Designing an antibody against the phage late gene activator Pag

How does an antibody grip a patch of beta strands where charged side chains sit among small polar ones and a few exposed hydrophobic ones? Polar groups give up water on burial and need partners in return, while the hydrophobic groups offer little surface to cover. That is the problem posed by this site on Pag, a phage-associated late gene activator.

Here is the target: MNCPKCSHAAHTRSSVQLSENTKERYNQCQNINCGCTFKSLETVTDIIMCPGKVNPAPPHPSRVTTKTAQGQLWL

And here is the starting antibody Fv: VH: QVQLKESGPGLVAPSQSLSITCTVSGLSSTIYYANWVRQPPGKGLEWLGMIHFLGYIRYNSTLKSRLSISKDNSKSQIFLKMNSLQTIDDARYYCVRDDYSINAIAYWGQGTLVTVSA VL: QAVVTQESALTTSPGETVTLTCRSSTGAVTDENGVNWVQEKPDHLFTGLIGALGSRVPGVPARFSGSLIGDKAALTITGAQTEDEAIYFCALWLDNEWVFGGGTKLTVL

Here is the predicted structure of the unmutated complex.
Amino acid sequence: MNCPKCSHAAHTRSSVQLSENTKERYNQCQNINCGCTFKSLETVTDIIMCPGKVNPAPPHPSRVTTKTAQGQLWL
Amino acid sequence: QVQLKESGPGLVAPSQSLSITCTVSGLSSTIYYANWVRQPPGKGLEWLGMIHFLGYIRYNSTLKSRLSISKDNSKSQIFLKMNSLQTIDDARYYCVRDDYSINAIAYWGQGTLVTVSA
Amino acid sequence: QAVVTQESALTTSPGETVTLTCRSSTGAVTDENGVNWVQEKPDHLFTGLIGALGSRVPGVPARFSGSLIGDKAALTITGAQTEDEAIYFCALWLDNEWVFGGGTKLTVL
Repeated sequence: MNCPKCSHAAHTRSSVQLSENTKERYNQCQNINCGCTFKSLETVTDIIMCPGKVNPAPPHPSRVTTKTAQGQLWL
Repeated sequence: QVQLKESGPGLVAPSQSLSITCTVSGLSSTIYYANWVRQPPGKGLEWLGMIHFLGYIRYNSTLKSRLSISKDNSKSQIFLKMNSLQTIDDARYYCVRDDYSINAIAYWGQGTLVTVSA
Repeated sequence: QAVVTQESALTTSPGETVTLTCRSSTGAVTDENGVNWVQEKPDHLFTGLIGALGSRVPGVPARFSGSLIGDKAALTITGAQTEDEAIYFCALWLDNEWVFGGGTKLTVL
């Protein structure tokens, strides 16, 4: 994601999953001379190709069981 | 100046529904989160749910089946409906508008007291 | 169900620095948890102090600061004042919900 003020790269510091398809991101410009913070929305607009039926991953901890304060797992 | 005003029924009979209206002034009505929070007498805070200005909603998962949150941006109002009240739902109910830029649960109303009595 | 834990009570004196902590049962507290701090004064007067990433709500005195210390969130009051006597709640964004701590009663003597 590029900073809307200076066009330098920005990284997501935190996010809120608003729905299955939409995430709100809180972003920080990586240019220390800019320091811009801004919010963005990311939406899945279309599923173009998907494998057939997919079994749930039973050994995979759900996102609930892996929410041990490691914010990067939310992204 | 930011002002939030909750308007609710005061008394609710057991098994009946609660409806509370929050009227917001002094804040933009177009970009926000709004939250509902309650405080039972002598206890801490319990988050009930929130609504994003685009209409996305999240609920407290233990109460989700009894809750409905909605909004009317043209009137600067946020609504809470809660079904099947029991005495454990006695609380002061608050609407809370955020400071959207910093994700702060920032601006609280005075709350409206709700008592469930037979 | 996630539990957010705070000290039940703390006592400080005017001019002292005091730190309140906020712990999550699910693990270390991070930026993804949107740490919030809220002050309750009599009678049921709630105000937000600190939003996500340690940002102060406009109008909140600079003596209030939010941070992450080890695995916990912290609210530090640098130079406590008598009007800071209040109950302080933290809130963490956990599994798509806000979860409040039990609150810390701060006494300033």

All the structures, and all the effects on binding, are computed rather than measured. H: and L: mark the antibody's heavy and light chains, numbered sequentially, and residues without a prefix belong to Pag. At the outset, the heavy chain faces Leu18, Glu24 and Lys39, while the light chain covers Arg13 through Val16, along with Tyr26. Each mutant is built on the running best and compared with it.

We begin in CDR-L1 with L:aspartate 31 to glutamate, which ranks about the same. Both acids form a salt bridge with Arg13, although the pose shifts. The pairing seems to tolerate either length, and we keep aspartate.

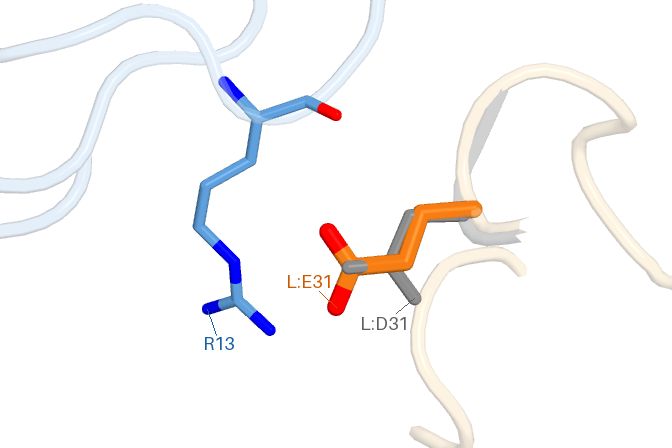
L:aspartate 31 to glutamate beside Arg13, with the old side chain gray, the new one orange and the target blue. These views use one predicted model apiece and draw its polar contacts as dashes; only those that persist from model to model count as bonds in the text.

H:isoleucine 31 to lysine, in CDR-H1, is a better predicted binder and becomes the running best. Neither side chain makes steady contact with Pag, so the contacts do not explain the gain.

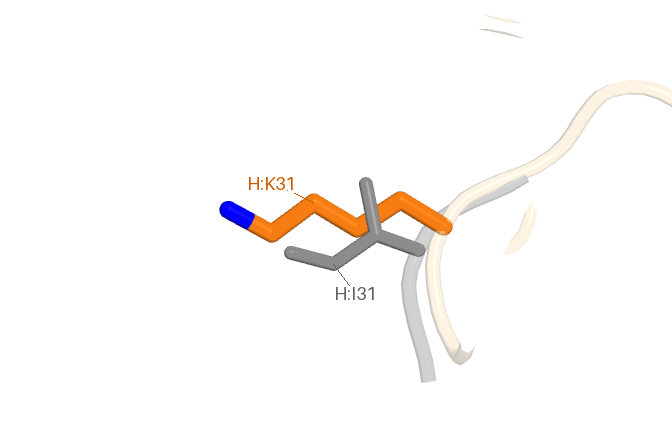
H:isoleucine 31 to lysine, with no target residue near enough to draw.

Now take H:arginine 58 to proline together with H:tyrosine 100 to isoleucine. This mutant ranks far worse, and its placement on Pag becomes uncertain. In the running best, H:Arg58 of CDR-H2 hydrogen-bonds to the Gln17 backbone, while H:Tyr100 of CDR-H3 packs against and hydrogen-bonds to both Glu24 and Lys39. Neither new side chain can donate a hydrogen bond, but we cannot divide the blame between them.

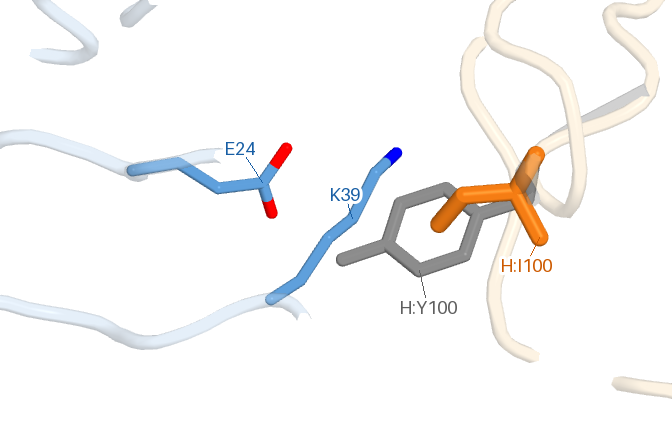
H:tyrosine 100 to isoleucine near Glu24 and Lys39, with the mutant laid onto the earlier pose.

With H:tyrosine 56 to alanine, the modelled interaction gets much weaker, and no reliable pose emerges. This CDR-H2 ring normally lies against Leu18, Ser19 and Thr22, and a methyl group is presumably too small to cover them.

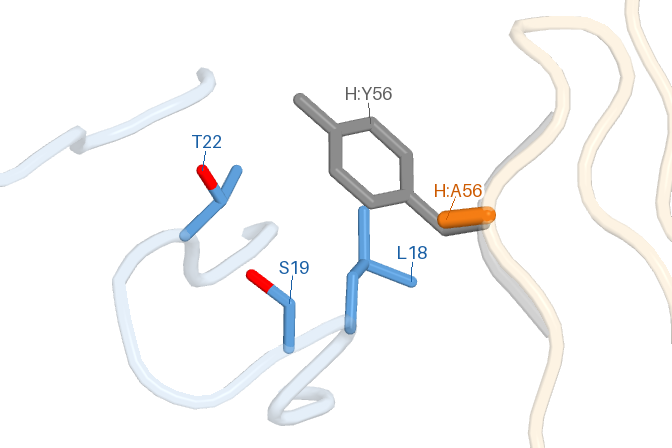
H:tyrosine 56 to alanine near Leu18, Ser19 and Thr22, with the mutant laid onto the earlier pose.

H:tyrosine 33 to phenylalanine leaves the ranking essentially unchanged. The CDR-H1 ring still rests on Val16 and Leu18 but loses its contact with Glu24, hydrogen bond included. The hydroxyl looks dispensable, perhaps because Glu24 has other partners. Tyrosine stays.

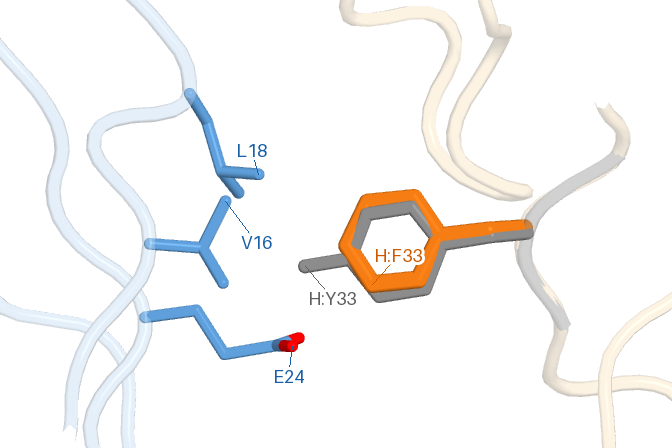
H:tyrosine 33 to phenylalanine with Val16, Leu18 and Glu24, the old binder laid onto the new pose.

H:tyrosine 56 to glutamate gives a poorer predicted binder. Glutamate still reaches Leu18 but lets go of Ser19 and Thr22. A flexible, charged chain is probably a poor substitute for a broad ring beside a leucine.

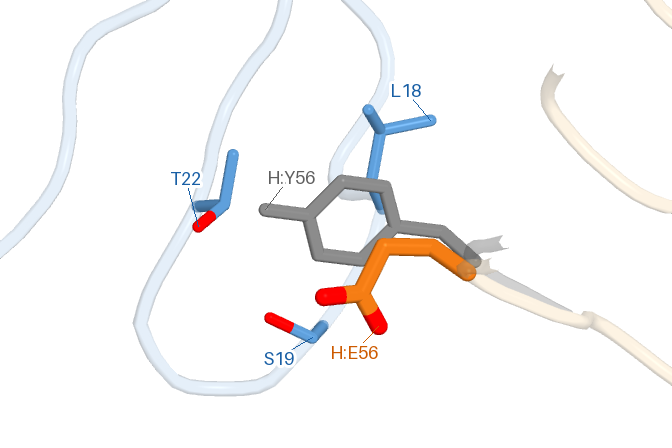
H:tyrosine 56 to glutamate beside Leu18, Ser19 and Thr22.

Combine H:tyrosine 33 to proline with H:tyrosine 100 to histidine, and the ranking falls steeply. The mutant cannot be placed with confidence. Both tyrosines that bonded to Glu24 are gone, along with a ring over Val16 and Leu18. Proline may distort its loop and histidine may lack the reach, but this pair cannot separate those ideas.

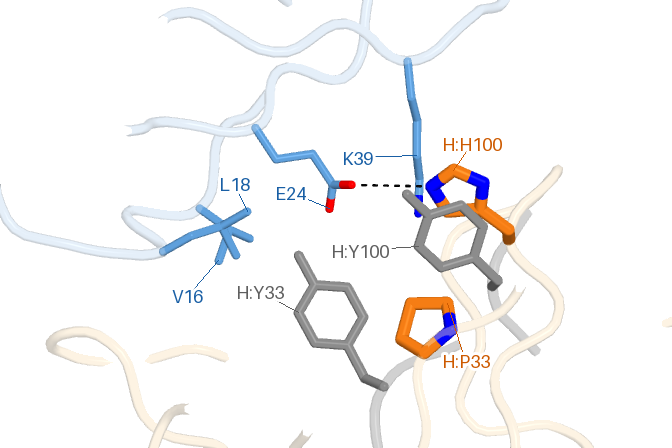
H:tyrosine 33 to proline and H:tyrosine 100 to histidine, with Val16, Leu18, Glu24 and Lys39.

Pairing H:tyrosine 33 to phenylalanine with H:arginine 58 to phenylalanine weakens the modelled interaction. Both new rings settle on Leu18, the arginine's bond to Gln17 disappears, and the pose shifts. H:Phe33 and L:Trp93 are both off Val16, and L:Glu32 loses a hydrogen bond to Ser15. Since H:Phe33 alone was tolerated, suspicion falls on H:Phe58 or the combination, possibly through crowding around Leu18.

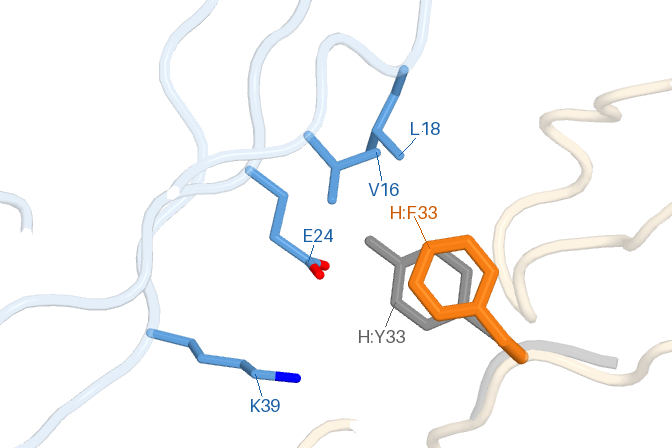
H:tyrosine 33 to phenylalanine in the double mutant, with Val16, Leu18, Glu24 and Lys39.

H:isoleucine 105 to phenylalanine makes no real difference to the ranking and is set aside. This CDR-H3 position has no lasting contact with Pag before or after, so the ring apparently finds nothing there to cover.

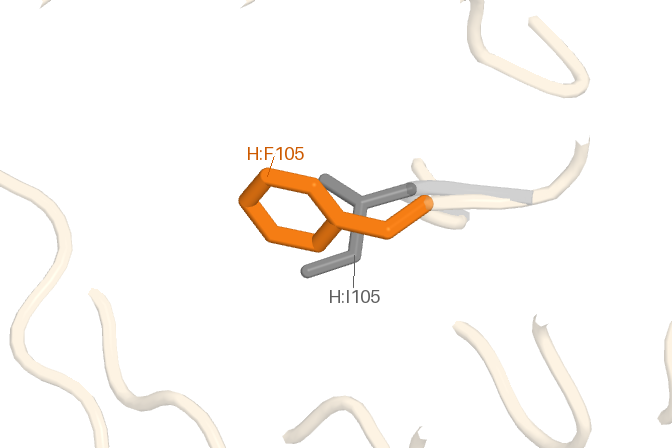
H:isoleucine 105 to phenylalanine, the old binder laid onto the new pose, with no target residue in range.

Back in CDR-L1, L:glutamate 32 to threonine ranks worse. Glutamate lies against Ser14 and hydrogen-bonds to Ser15, including its backbone, whereas threonine only grazes Arg13 and Ser14. The shorter side chain seems unable to reach the same partners.

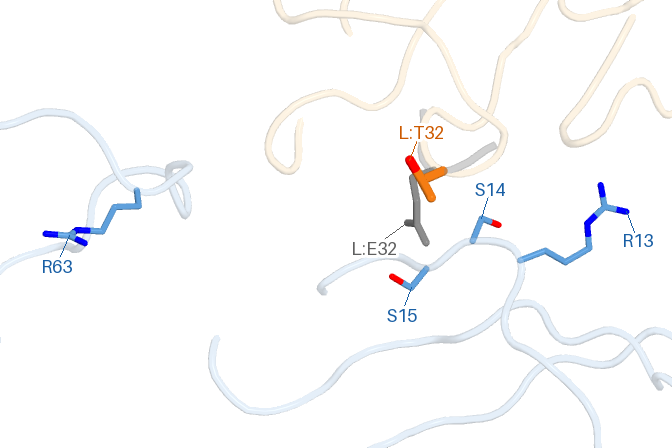
L:glutamate 32 to threonine with Arg13, Ser14, Ser15 and Arg63.

The modelled interaction gets stronger with L:leucine 53 to phenylalanine, our new running best. Leucine in CDR-L2 packed against Arg13 and Tyr26; phenylalanine keeps both and adds Ser14. A flat aromatic face suits an arginine and a tyrosine, and that plausibly outweighs a hydrogen bond lost between L:Glu32 and Ser15.

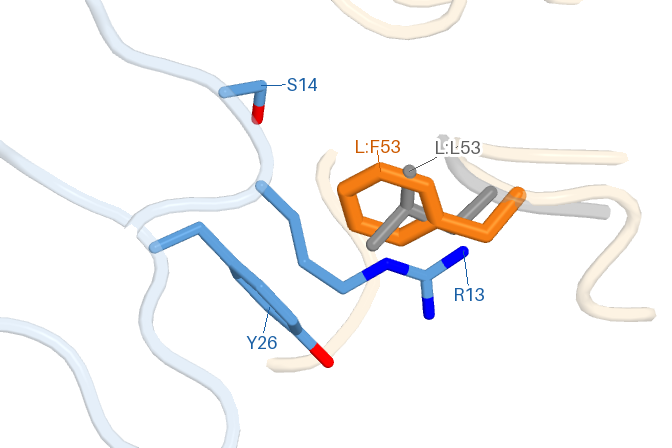
L:leucine 53 to phenylalanine beside Arg13, Ser14 and Tyr26.

L:glycine 34 to glutamate is neither a better nor a poorer predicted binder, so glycine remains. The new CDR-L1 side chain touches Ser14 and hydrogen-bonds to it, where glycine had no steady contact. The bond may only repay the cost of taking a carboxylate out of water.

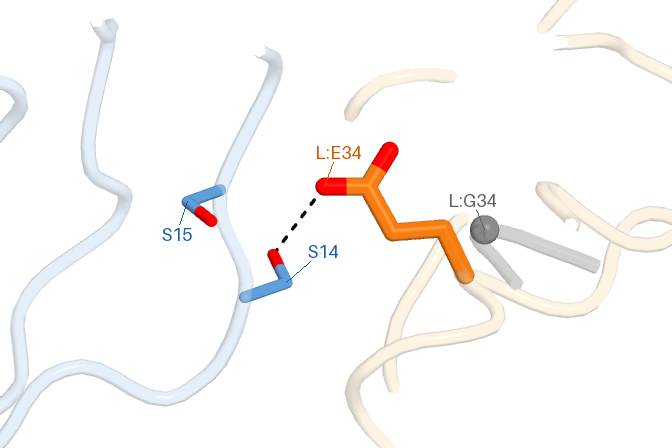
L:glycine 34 to glutamate beside Ser14 and Ser15.

H:tyrosine 100 to asparagine makes a much poorer predicted binder. Asparagine keeps none of the tyrosine's contacts with Glu24 and Lys39, and its neighbors rearrange. H:Ser101 switches its backbone bond from Tyr26 to Lys39, H:Ile102 comes against Tyr26, and H:Asn103 releases Lys39. Here the position is changed alone, and the result suggests that polarity cannot replace the ring's size and reach.

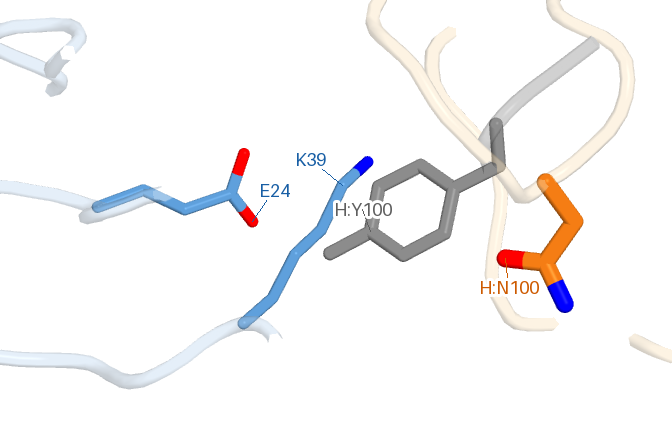
H:tyrosine 100 to asparagine near Glu24 and Lys39.

L:glutamate 32 to proline ranks far worse. The contacts with Ser14 and the Ser15 backbone vanish and the pose shifts. L:Asn33 picks up Ser14, but L:Asp31 loses its salt bridge to Arg13. Proline's constrained backbone may be reshaping the loop, which would explain a heavier penalty than threonine's.

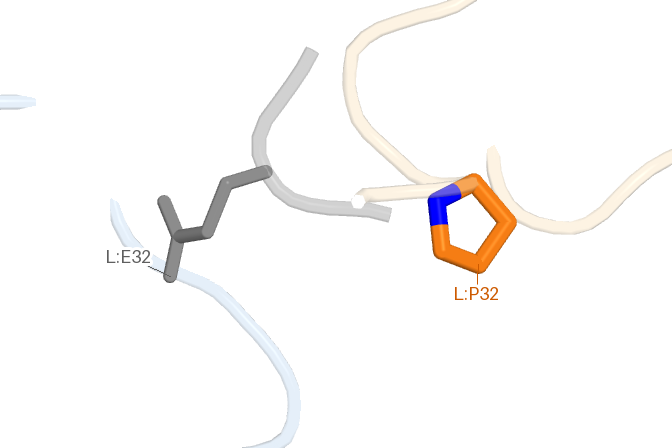
L:glutamate 32 to proline, the old binder laid onto the new pose, with no target residue close enough to show.

With H:tyrosine 56 to phenylalanine, the modelled interaction holds level, and the running best is unchanged. The ring still covers Leu18, Ser19 and Thr22. Set beside alanine and glutamate, this suggests that the ring matters here and the hydroxyl adds little.

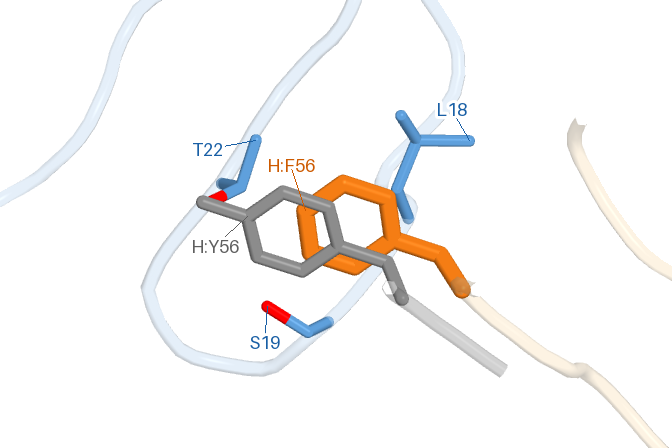
H:tyrosine 56 to phenylalanine against Leu18, Ser19 and Thr22.

H:tyrosine 56 to phenylalanine together with H:arginine 58 to valine ranks better, and both are kept. H:Phe56 holds the same contacts, while valine gives up the bond to the Gln17 backbone and just brushes Gln17 and Leu18. In CDR-L3, L:Asn96 now packs against Gln17 and bonds to its backbone, and L:Trp93 bonds to the Ser15 backbone, as L:Glu32 leaves Ser14 and Ser15. H:Phe56 alone was neutral, so the gain points to valine, at least in this pairing. Its smaller size may let CDR-L3 approach the strand.

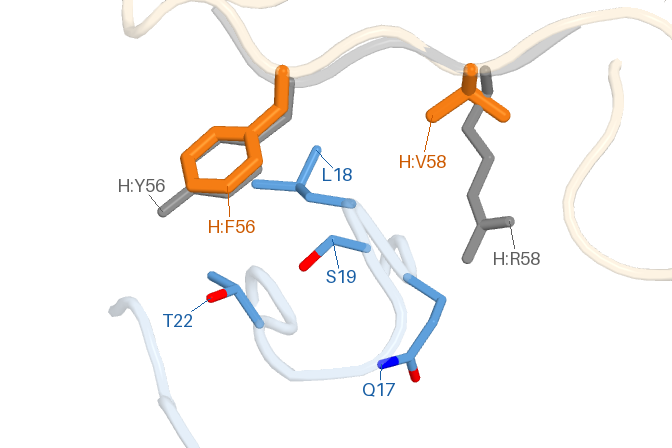
H:tyrosine 56 to phenylalanine and H:arginine 58 to valine with Gln17, Leu18, Ser19 and Thr22, the old binder laid onto the new pose.

That mutant is the best overall, carrying H:Lys31, H:Phe56, H:Val58 and L:Phe53. It ranks far better than the start, although its predicted interface is only moderately confident.

Its sequence is: VH: QVQLKESGPGLVAPSQSLSITCTVSGLSSTKYYANWVRQPPGKGLEWLGMIHFLGFIVYNSTLKSRLSISKDNSKSQIFLKMNSLQTIDDARYYCVRDDYSINAIAYWGQGTLVTVSA VL: QAVVTQESALTTSPGETVTLTCRSSTGAVTDENGVNWVQEKPDHLFTGLIGAFGSRVPGVPARFSGSLIGDKAALTITGAQTEDEAIYFCALWLDNEWVFGGGTKLTVL

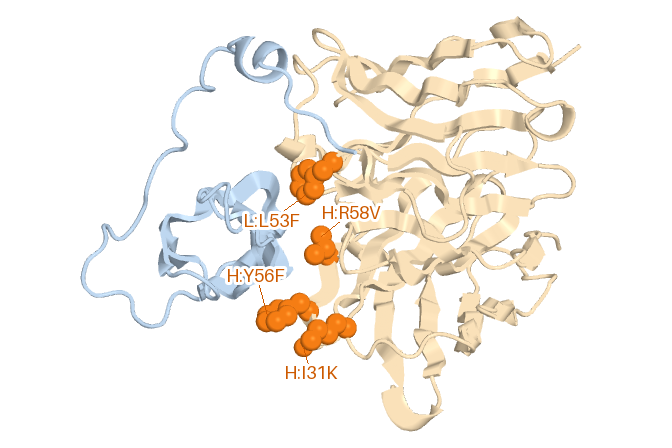
The final complex, with Pag pale blue, the antibody pale orange and the side chains that differ from the start as orange spheres.

So what does Pag want? The predictions favor aromatic rings spread across its strands: tyrosine at H:100 against Glu24 and Lys39, tyrosine or phenylalanine at H:56 over Leu18, Ser19 and Thr22, either ring at H:33 over Val16 and Leu18, and phenylalanine at L:53 against Arg13 and Tyr26. They accept either acid at L:31 for Arg13. They also favor valine at H:58 alongside H:Phe56, with L:Trp93 and L:Asn96 bonding to the target's backbone, and lysine at H:31 for reasons the contacts leave open.

The predictions argue against alanine or glutamate at H:56, asparagine at H:100, and threonine or proline at L:32, even though L:Glu32 ends up without its original contacts. Proline at H:33 or H:58, phenylalanine at H:58, and isoleucine or histidine at H:100 are suspect, but appear only in pairs. And an extra hydrogen bond, like the one from L:Glu34, need not make a better predicted binder.